# Shaping a minibinder for a MaoC-like domain

A phenylalanine sits one residue from the end of the target, a MaoC-like domain-containing protein from Hyphomicrobiales. Beside it lie an exposed strand and a patch rich in arginine and lysine, which together form the site for a 72-residue minibinder. Every structure and binding verdict here is computed, and none is measured.

Target: MSVPEVGDRTEQELLLDVATIRAGAHLVGDFNPLHHDETVAASSRFGGIIASGAHTSALLAGLATRGFGKKSADDRGGVGVDYSVQFLAPALAGRTFRMEWSVATLERRKSGTIGRLEGKIVDTTDDVTVLTGKMTVLYFS

Starting binder: DPLDAEAVAEDIIEASQEDGFKRVNLQLDDDETGETKFATLEGLPEPDDEEGYERYLKRLTKTLKEMFGQPV

Predicted starting complex, target first:
């Protein structure tokens, strides 16, 4: 069966050094000095460079696609219905993070199965969740 | 077996209403072209708005048919 099961998980370690943070912020067009200028960031309340939320949210979304997306030609796939995030804490440069997704619920419907996924990015240095995500997908029968 | 766009639309509307969403967003990958198709339909009706549901269902079904490459 190509539809995931409740409790299925996927995860990936994520290292965000300054160079990676600058590249990601540049790609998404987020030129806030907090993501680029070490002097400005060092003087900020964060004490250093932080990642752009647009960048980290995109990284988390990519993990969901790899973990729970279409797996084979006979997998009919699905349609993404919603992706939302909450920014809870800064993602400081030089820290190690873990991105995670899990399947929270599955509801069988006439055309397929509604999956509700829950995700997060955790700063593993101090076990602080910096971002949470939610996705709703209809997996076709 | 082609996808039943109306059944898909019904399932999406009802799940979205249960979750309190105010709109439906769609993201669909097209296997043959490698393209990703997006659509947003505003004005998801409240669960007790039967006339709103029927109008929204027609709009979403049409959008899904276009995304699936089916006759509208």

Each trial alters the incumbent, the best design so far, and is judged against it. Binder residues discussed here run up to position 68; all higher numbers belong to the target.

## Helix 1 and the flanking loops

What do V8I and Q27E do? Binder V8 rests against target S111, L138 and F140, while Q27 pairs its backbone with G80. The calculation is indifferent, and neither change is kept. Both positions retain their contacts, though N25 loses its backbone bond to V81. The hydrophobic patch apparently has room for isoleucine.

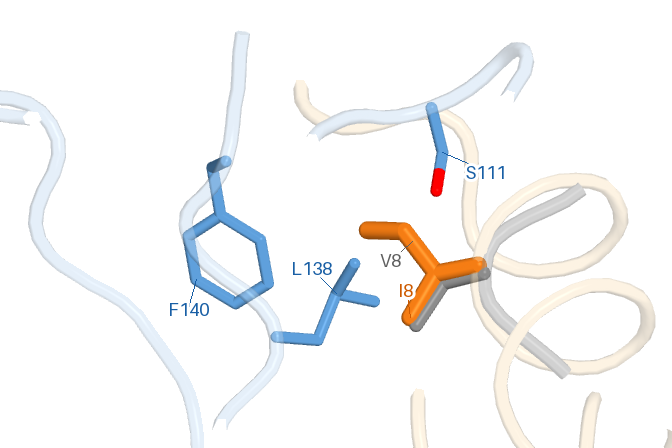
V8I beside S111, L138 and F140, with the old side chain gray, the new one orange and target residues blue. In every panel, a dashed line is a polar contact in that particular model; some don't hold up in repeat predictions, and the text doesn't count them.

How do E6K and F21L fare? E6 has no lasting target contact, and F21 leans on D82. The calculation favors this pair, which enters the incumbent. K6 stays off the target and L21 still meets D82, so the contacts do not explain the gain.

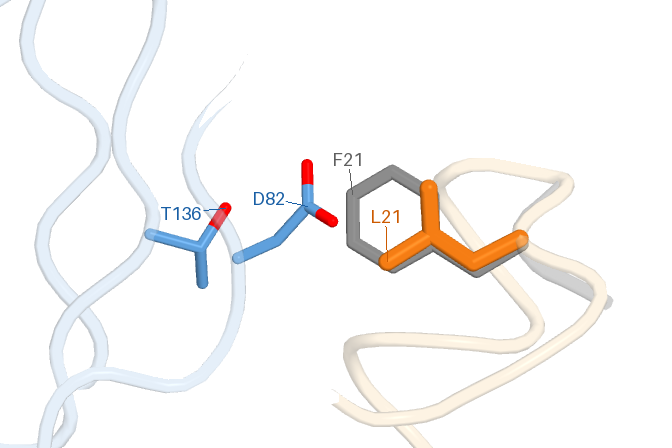
F21L with target D82 and T136.

What follows from P2Q, L3E and A7N? P2 grazes R76, L3 lies against R76 and F140, and A7 touches K110. The trio is strongly disfavored. N7 still reaches K110, but positions 2 and 3 disengage, and D1 loses its backbone bond to R76. Glutamate is probably a poor partner for the ring of F140.

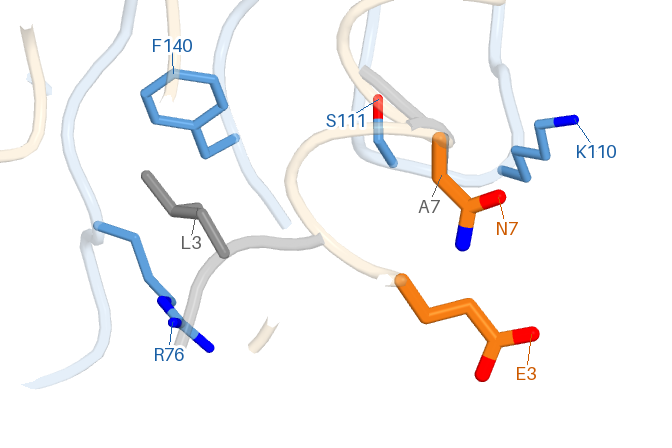
A7N and L3E near target R76, K110, S111 and F140.

## The basic patch and the strand edge

How does the design respond to E18Q, Q27N and F68L? E18 forms salt bridges with R109 and R116 but sits near the like-charged E107; Q27 pairs with G80, and F68 touches F140. The calculation sees little difference, so the incumbent stays. Q18 hydrogen-bonds to R109, N27 keeps the pairing, and L68 leaves F140. Relief from repulsion may offset the lost salt bridges.

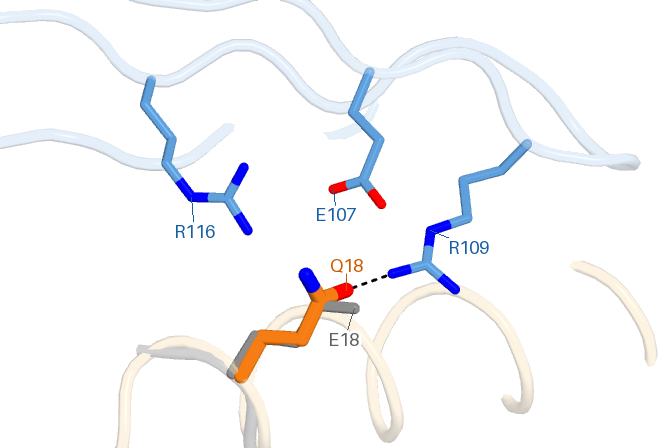
E18Q among target E107, R109 and R116.

What about E14Y with N25S? E14 has a salt bridge to R109, and N25 a backbone bond to V81. The calculation disfavors them heavily. Y14 meets E107, R109 and I114, while S25 only brushes the strand. D11 gains a salt bridge to R109, but E18 loses its own, and V8 and I12 lose hydrophobic contacts. The bulky ring may shift the helix.

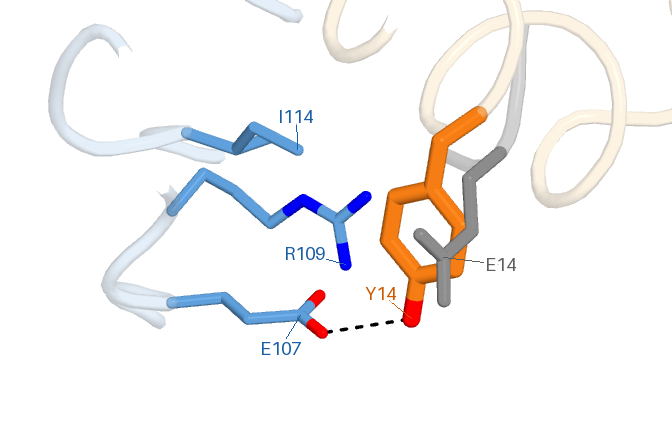
E14Y with target E107, R109 and I114.

Where do D11S and N25K lead? D11 touches R109 and hydrogen-bonds to S111 and the backbone of the K110–S111 loop; N25 pairs with V81. This version is sharply disfavored. K25 adds bonds to D82 and Y83, but S11 loses the grip on the loop backbone, and D31 its salt bridge to K70. Aspartate likely suits that loop's backbone amides better.

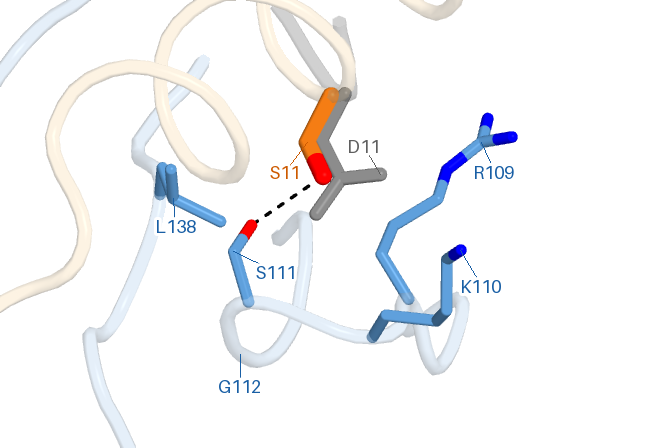
D11S beside target R109, K110, S111 and G112.

## The hydrophobic patch and R116

What happens with L3Q and V8Q? Both original residues touch F140, with L3 also meeting R76, and V8 meeting S111 and L138. The calculation comes down firmly against the pair. Q8 keeps its neighbors, but Q3 disengages, and the D1–R76 and D31–K70 links vanish. Polar amides plausibly cover this oily surface poorly.

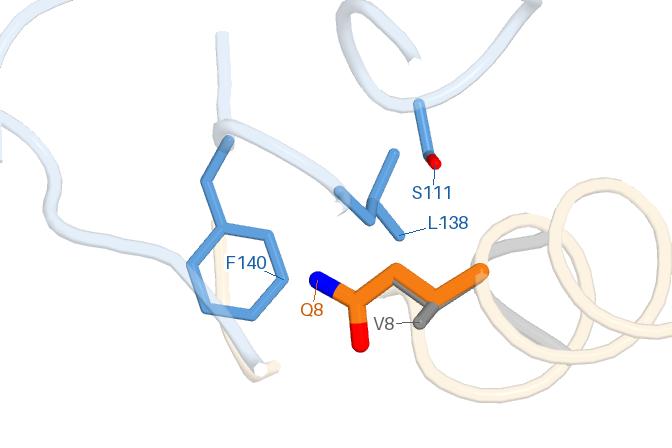
V8Q against target S111, L138 and F140.

And V8M together with D19E? V8 occupies the same patch, while D19 forms a salt bridge with R116. The result is disfavored by a wide margin. The binder cannot be placed reliably, leaving no contacts to interpret.

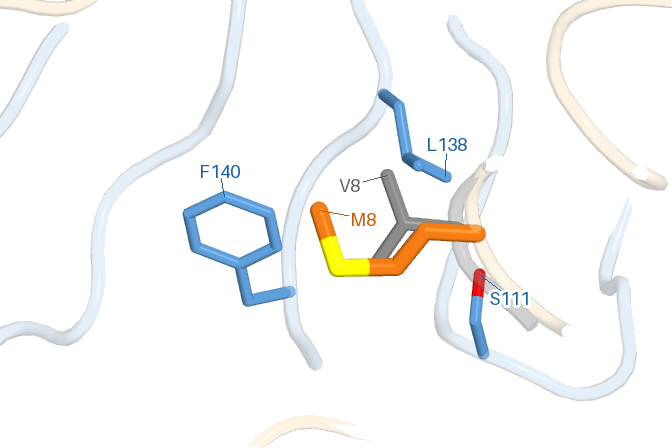
V8M with target S111, L138 and F140.

How are A7Q, D19P and L21I received? The original residues meet K110, R116 and D82, respectively. The calculation strongly disfavors the set. Q7 adds S111, but P19 and I21 lose the target, and E10 lets go of K110. Proline removes a charge and may distort the helix end.

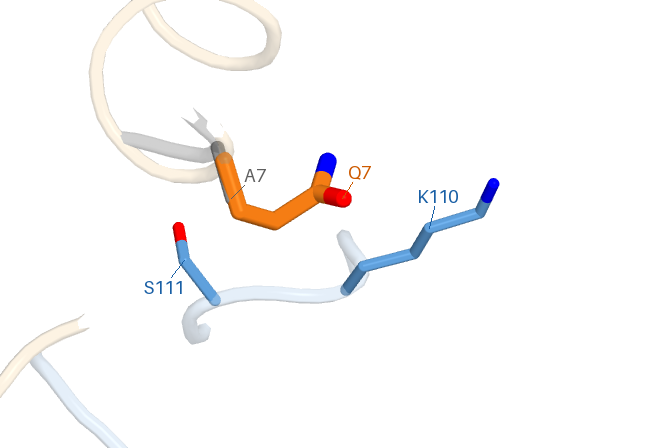
A7Q next to target K110 and S111.

What comes of D19E with Q27L? D19 holds R116, and Q27 pairs with G80. The pair is heavily disfavored. Both interactions survive, and E19 bonds to T136, but it also approaches the negative D82. That repulsion may be the cost, although leucine's part cannot be separated.

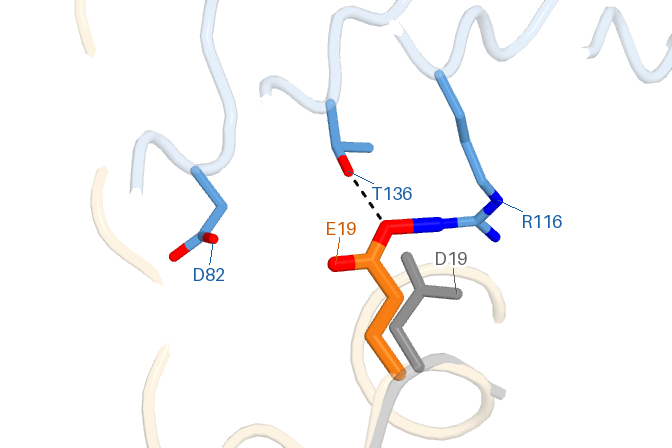
D19E among target D82, R116 and T136.

## Around V79 and V81

What is the effect of D1E, S16A and L28Y? D1 bonds to R76 through its backbone, S16 skims V81, and L28 rests on V79. These changes are favored by the calculation and carried forward. E1 keeps its bond, A16 has no lasting contact, and Y28 spans V79 and F140. V24 now meets V81 and N25 bonds to D82, while L3 leaves R76. The ring's wider coverage may help, though no trial isolates it.

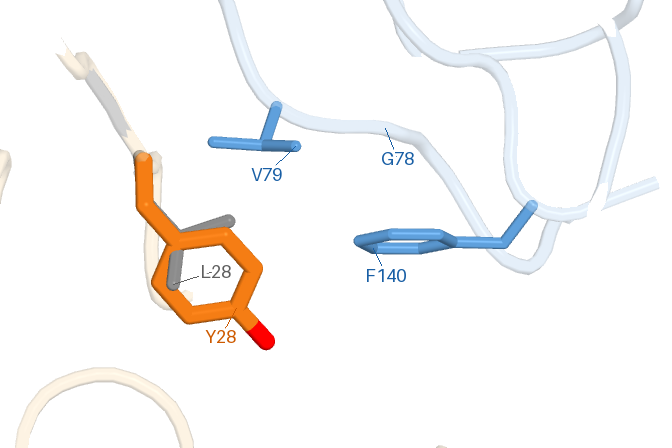
L28Y with target G78, V79 and F140.

Do E1D, V8I and V24L make a difference? E1 bonds to R76, V8 sits by L138 and F140, and V24 touches V81. The calculation rates the variant about level, and the incumbent stands. D1 and I8 preserve their contacts, while L24 only grazes V81. These conservative swaps seem tolerated.

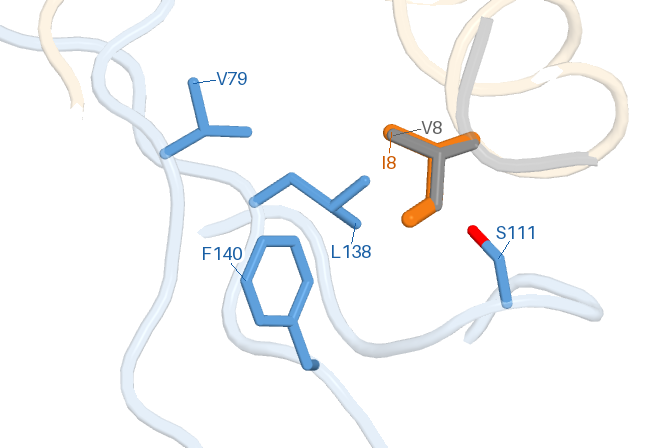
V8I near target V79, S111, L138 and F140.

What do L3F, E18R and L21E bring? L3 touches F140, E18 bridges R109 and R116, and L21 meets D82. The combination is severely disfavored, and no dependable binding arrangement emerges. Repulsion is a plausible cause, since R18 would face arginines and E21 an aspartate.

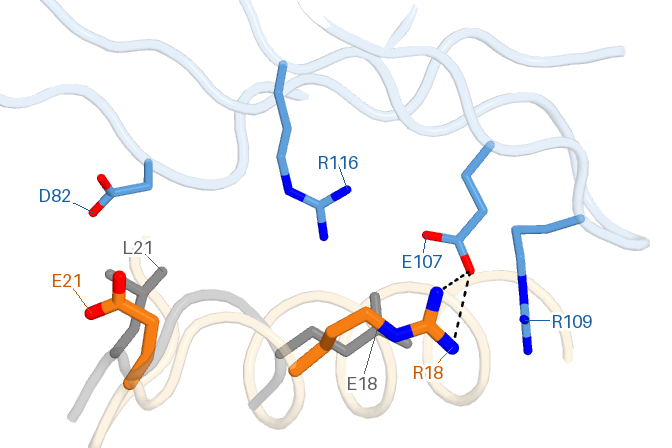
E18R and L21E with target D82, E107, R109 and R116.

## Along the helix and its neighboring strand

How do V8I, A15F and Y28I work together? V8 contacts L138 and F140, A15 sits against I114, and Y28 covers V79 and F140. The calculation disfavors them strongly. I8 keeps its contacts, I28 loses F140, and F15 spreads over V81, I114, R116 and T136, while D19 loses its bond to T136. Since V8I appeared in two neutral trials, crowding at 15 or the lost ring at 28 is the likelier cause.

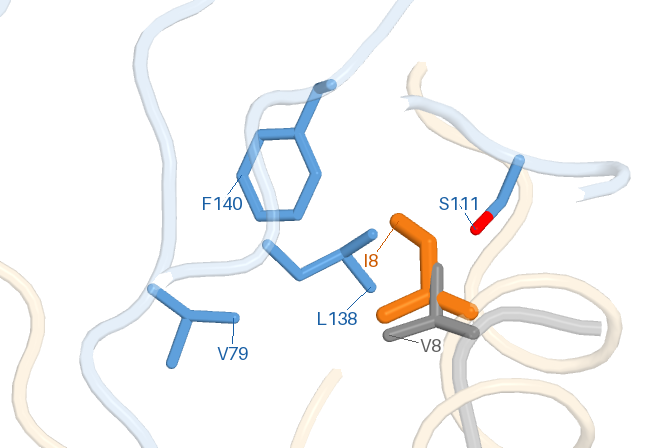
V8I with target S111, L138 and F140.

What results from E10I and N25I? E10 forms a salt bridge with K110; N25 pairs with V81 and hydrogen-bonds to D82. This variant is greatly disfavored. I10 and A7 both lose K110, and I25 retains only the backbone pairing. Isoleucine cannot supply either polar side-chain interaction, which probably matters.

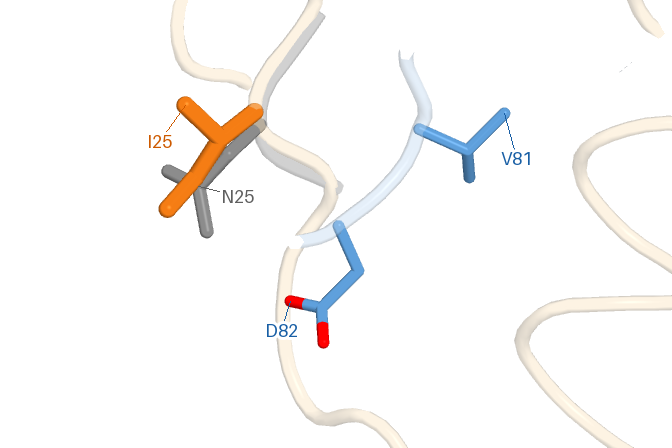
N25I beside target V81 and D82.

How does the interface take D11N, L26S and F68M? D11 bonds to S111, L26 lightly touches the V79–V81 stretch, and F68 meets F140. The calculation disfavors the trio steeply and finds no trustworthy placement. Losing the charge at 11 or weakening the binder's core could each contribute.

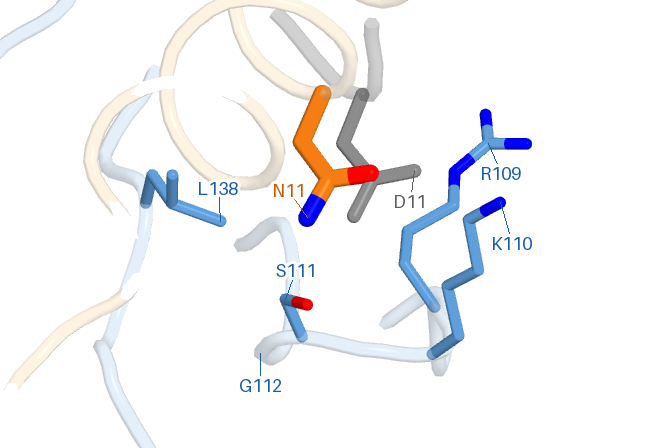
D11N near target R109, K110, S111 and G112.

What of L3K, A7K and L26F? L3 touches F140, A7 touches K110, and L26 skims the target strand. Together they are strongly disfavored, with the binder's position left uncertain. Added lysines near a basic surface may be repelled, but no contacts are available to check.

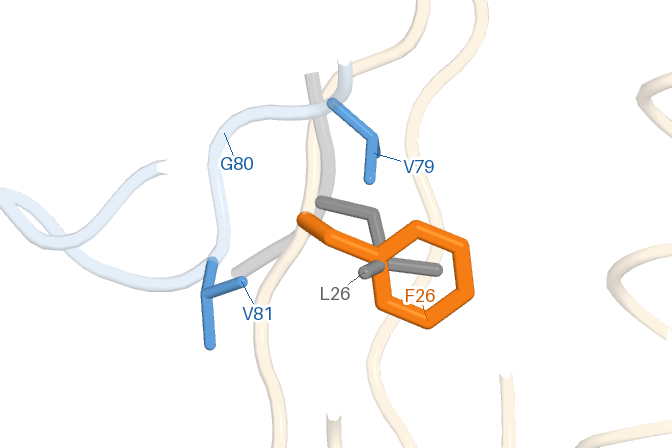
L26F alongside target V79, G80 and V81.

Where do A7Q and L21W leave the design? A7 lies against K110 and L21 against D82. The pair is disfavored by a large margin. Q7 adds S111, and W21 adds V81 and T136, but E10 loses K110 and D19 fits less closely against R116. The E10 loss accompanies both A7Q trials, suggesting that glutamine gets in its way.

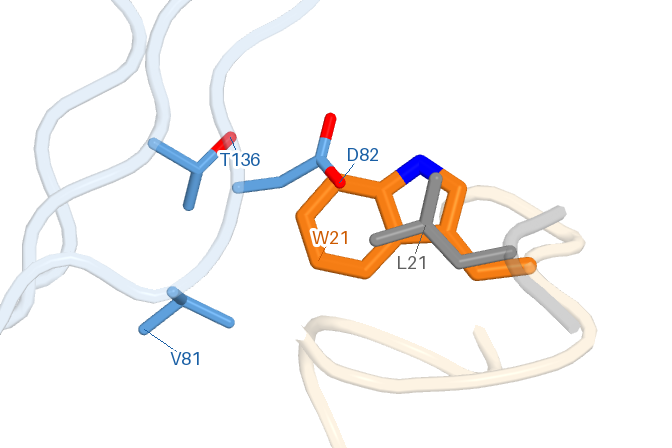
L21W with target V81, D82 and T136.

## What this target wants

The best design carries D1E, E6K, S16A, F21L and L28Y. The calculation favors it strongly over the start and models its interface with confidence.

Final binder: EPLDAKAVAEDIIEAAQEDGLKRVNLQYDDDETGETKFATLEGLPEPDDEEGYERYLKRLTKTLKEMFGQPV

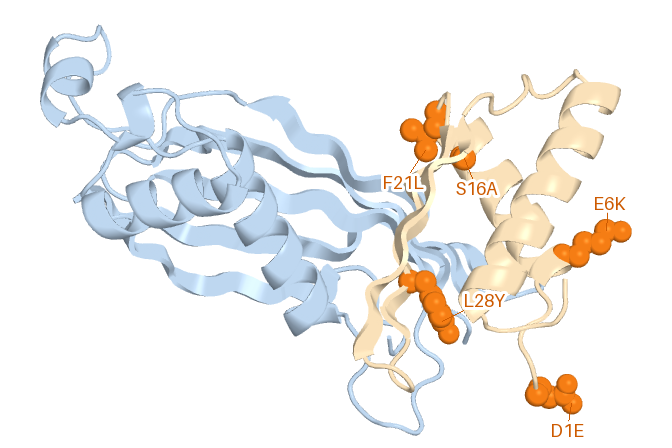
The final complex, with the target pale blue, the binder pale orange and side chains that differ from the start as orange spheres.

The predictions favor an acidic face on binder helix 1: E10 for target K110, D11 for the S111 loop, E14 for R109 and D19 for R116. Position 18 also accepts glutamine, and A7 and A15 appear best kept small.

Around target F140, they favor leucine at binder position 3, valine or isoleucine at 8, and tyrosine at 28, which also covers V79. Binder positions 25 and 27 pair their backbones with V81 and G80, with N25 and L21 also meeting D82.

Because changes come in groups, individual blame remains an inference. Still, the predictions argue against polar residues on the hydrophobic patch, like charges near the arginines or D82, and bulky additions that gain contacts while disturbing existing ones.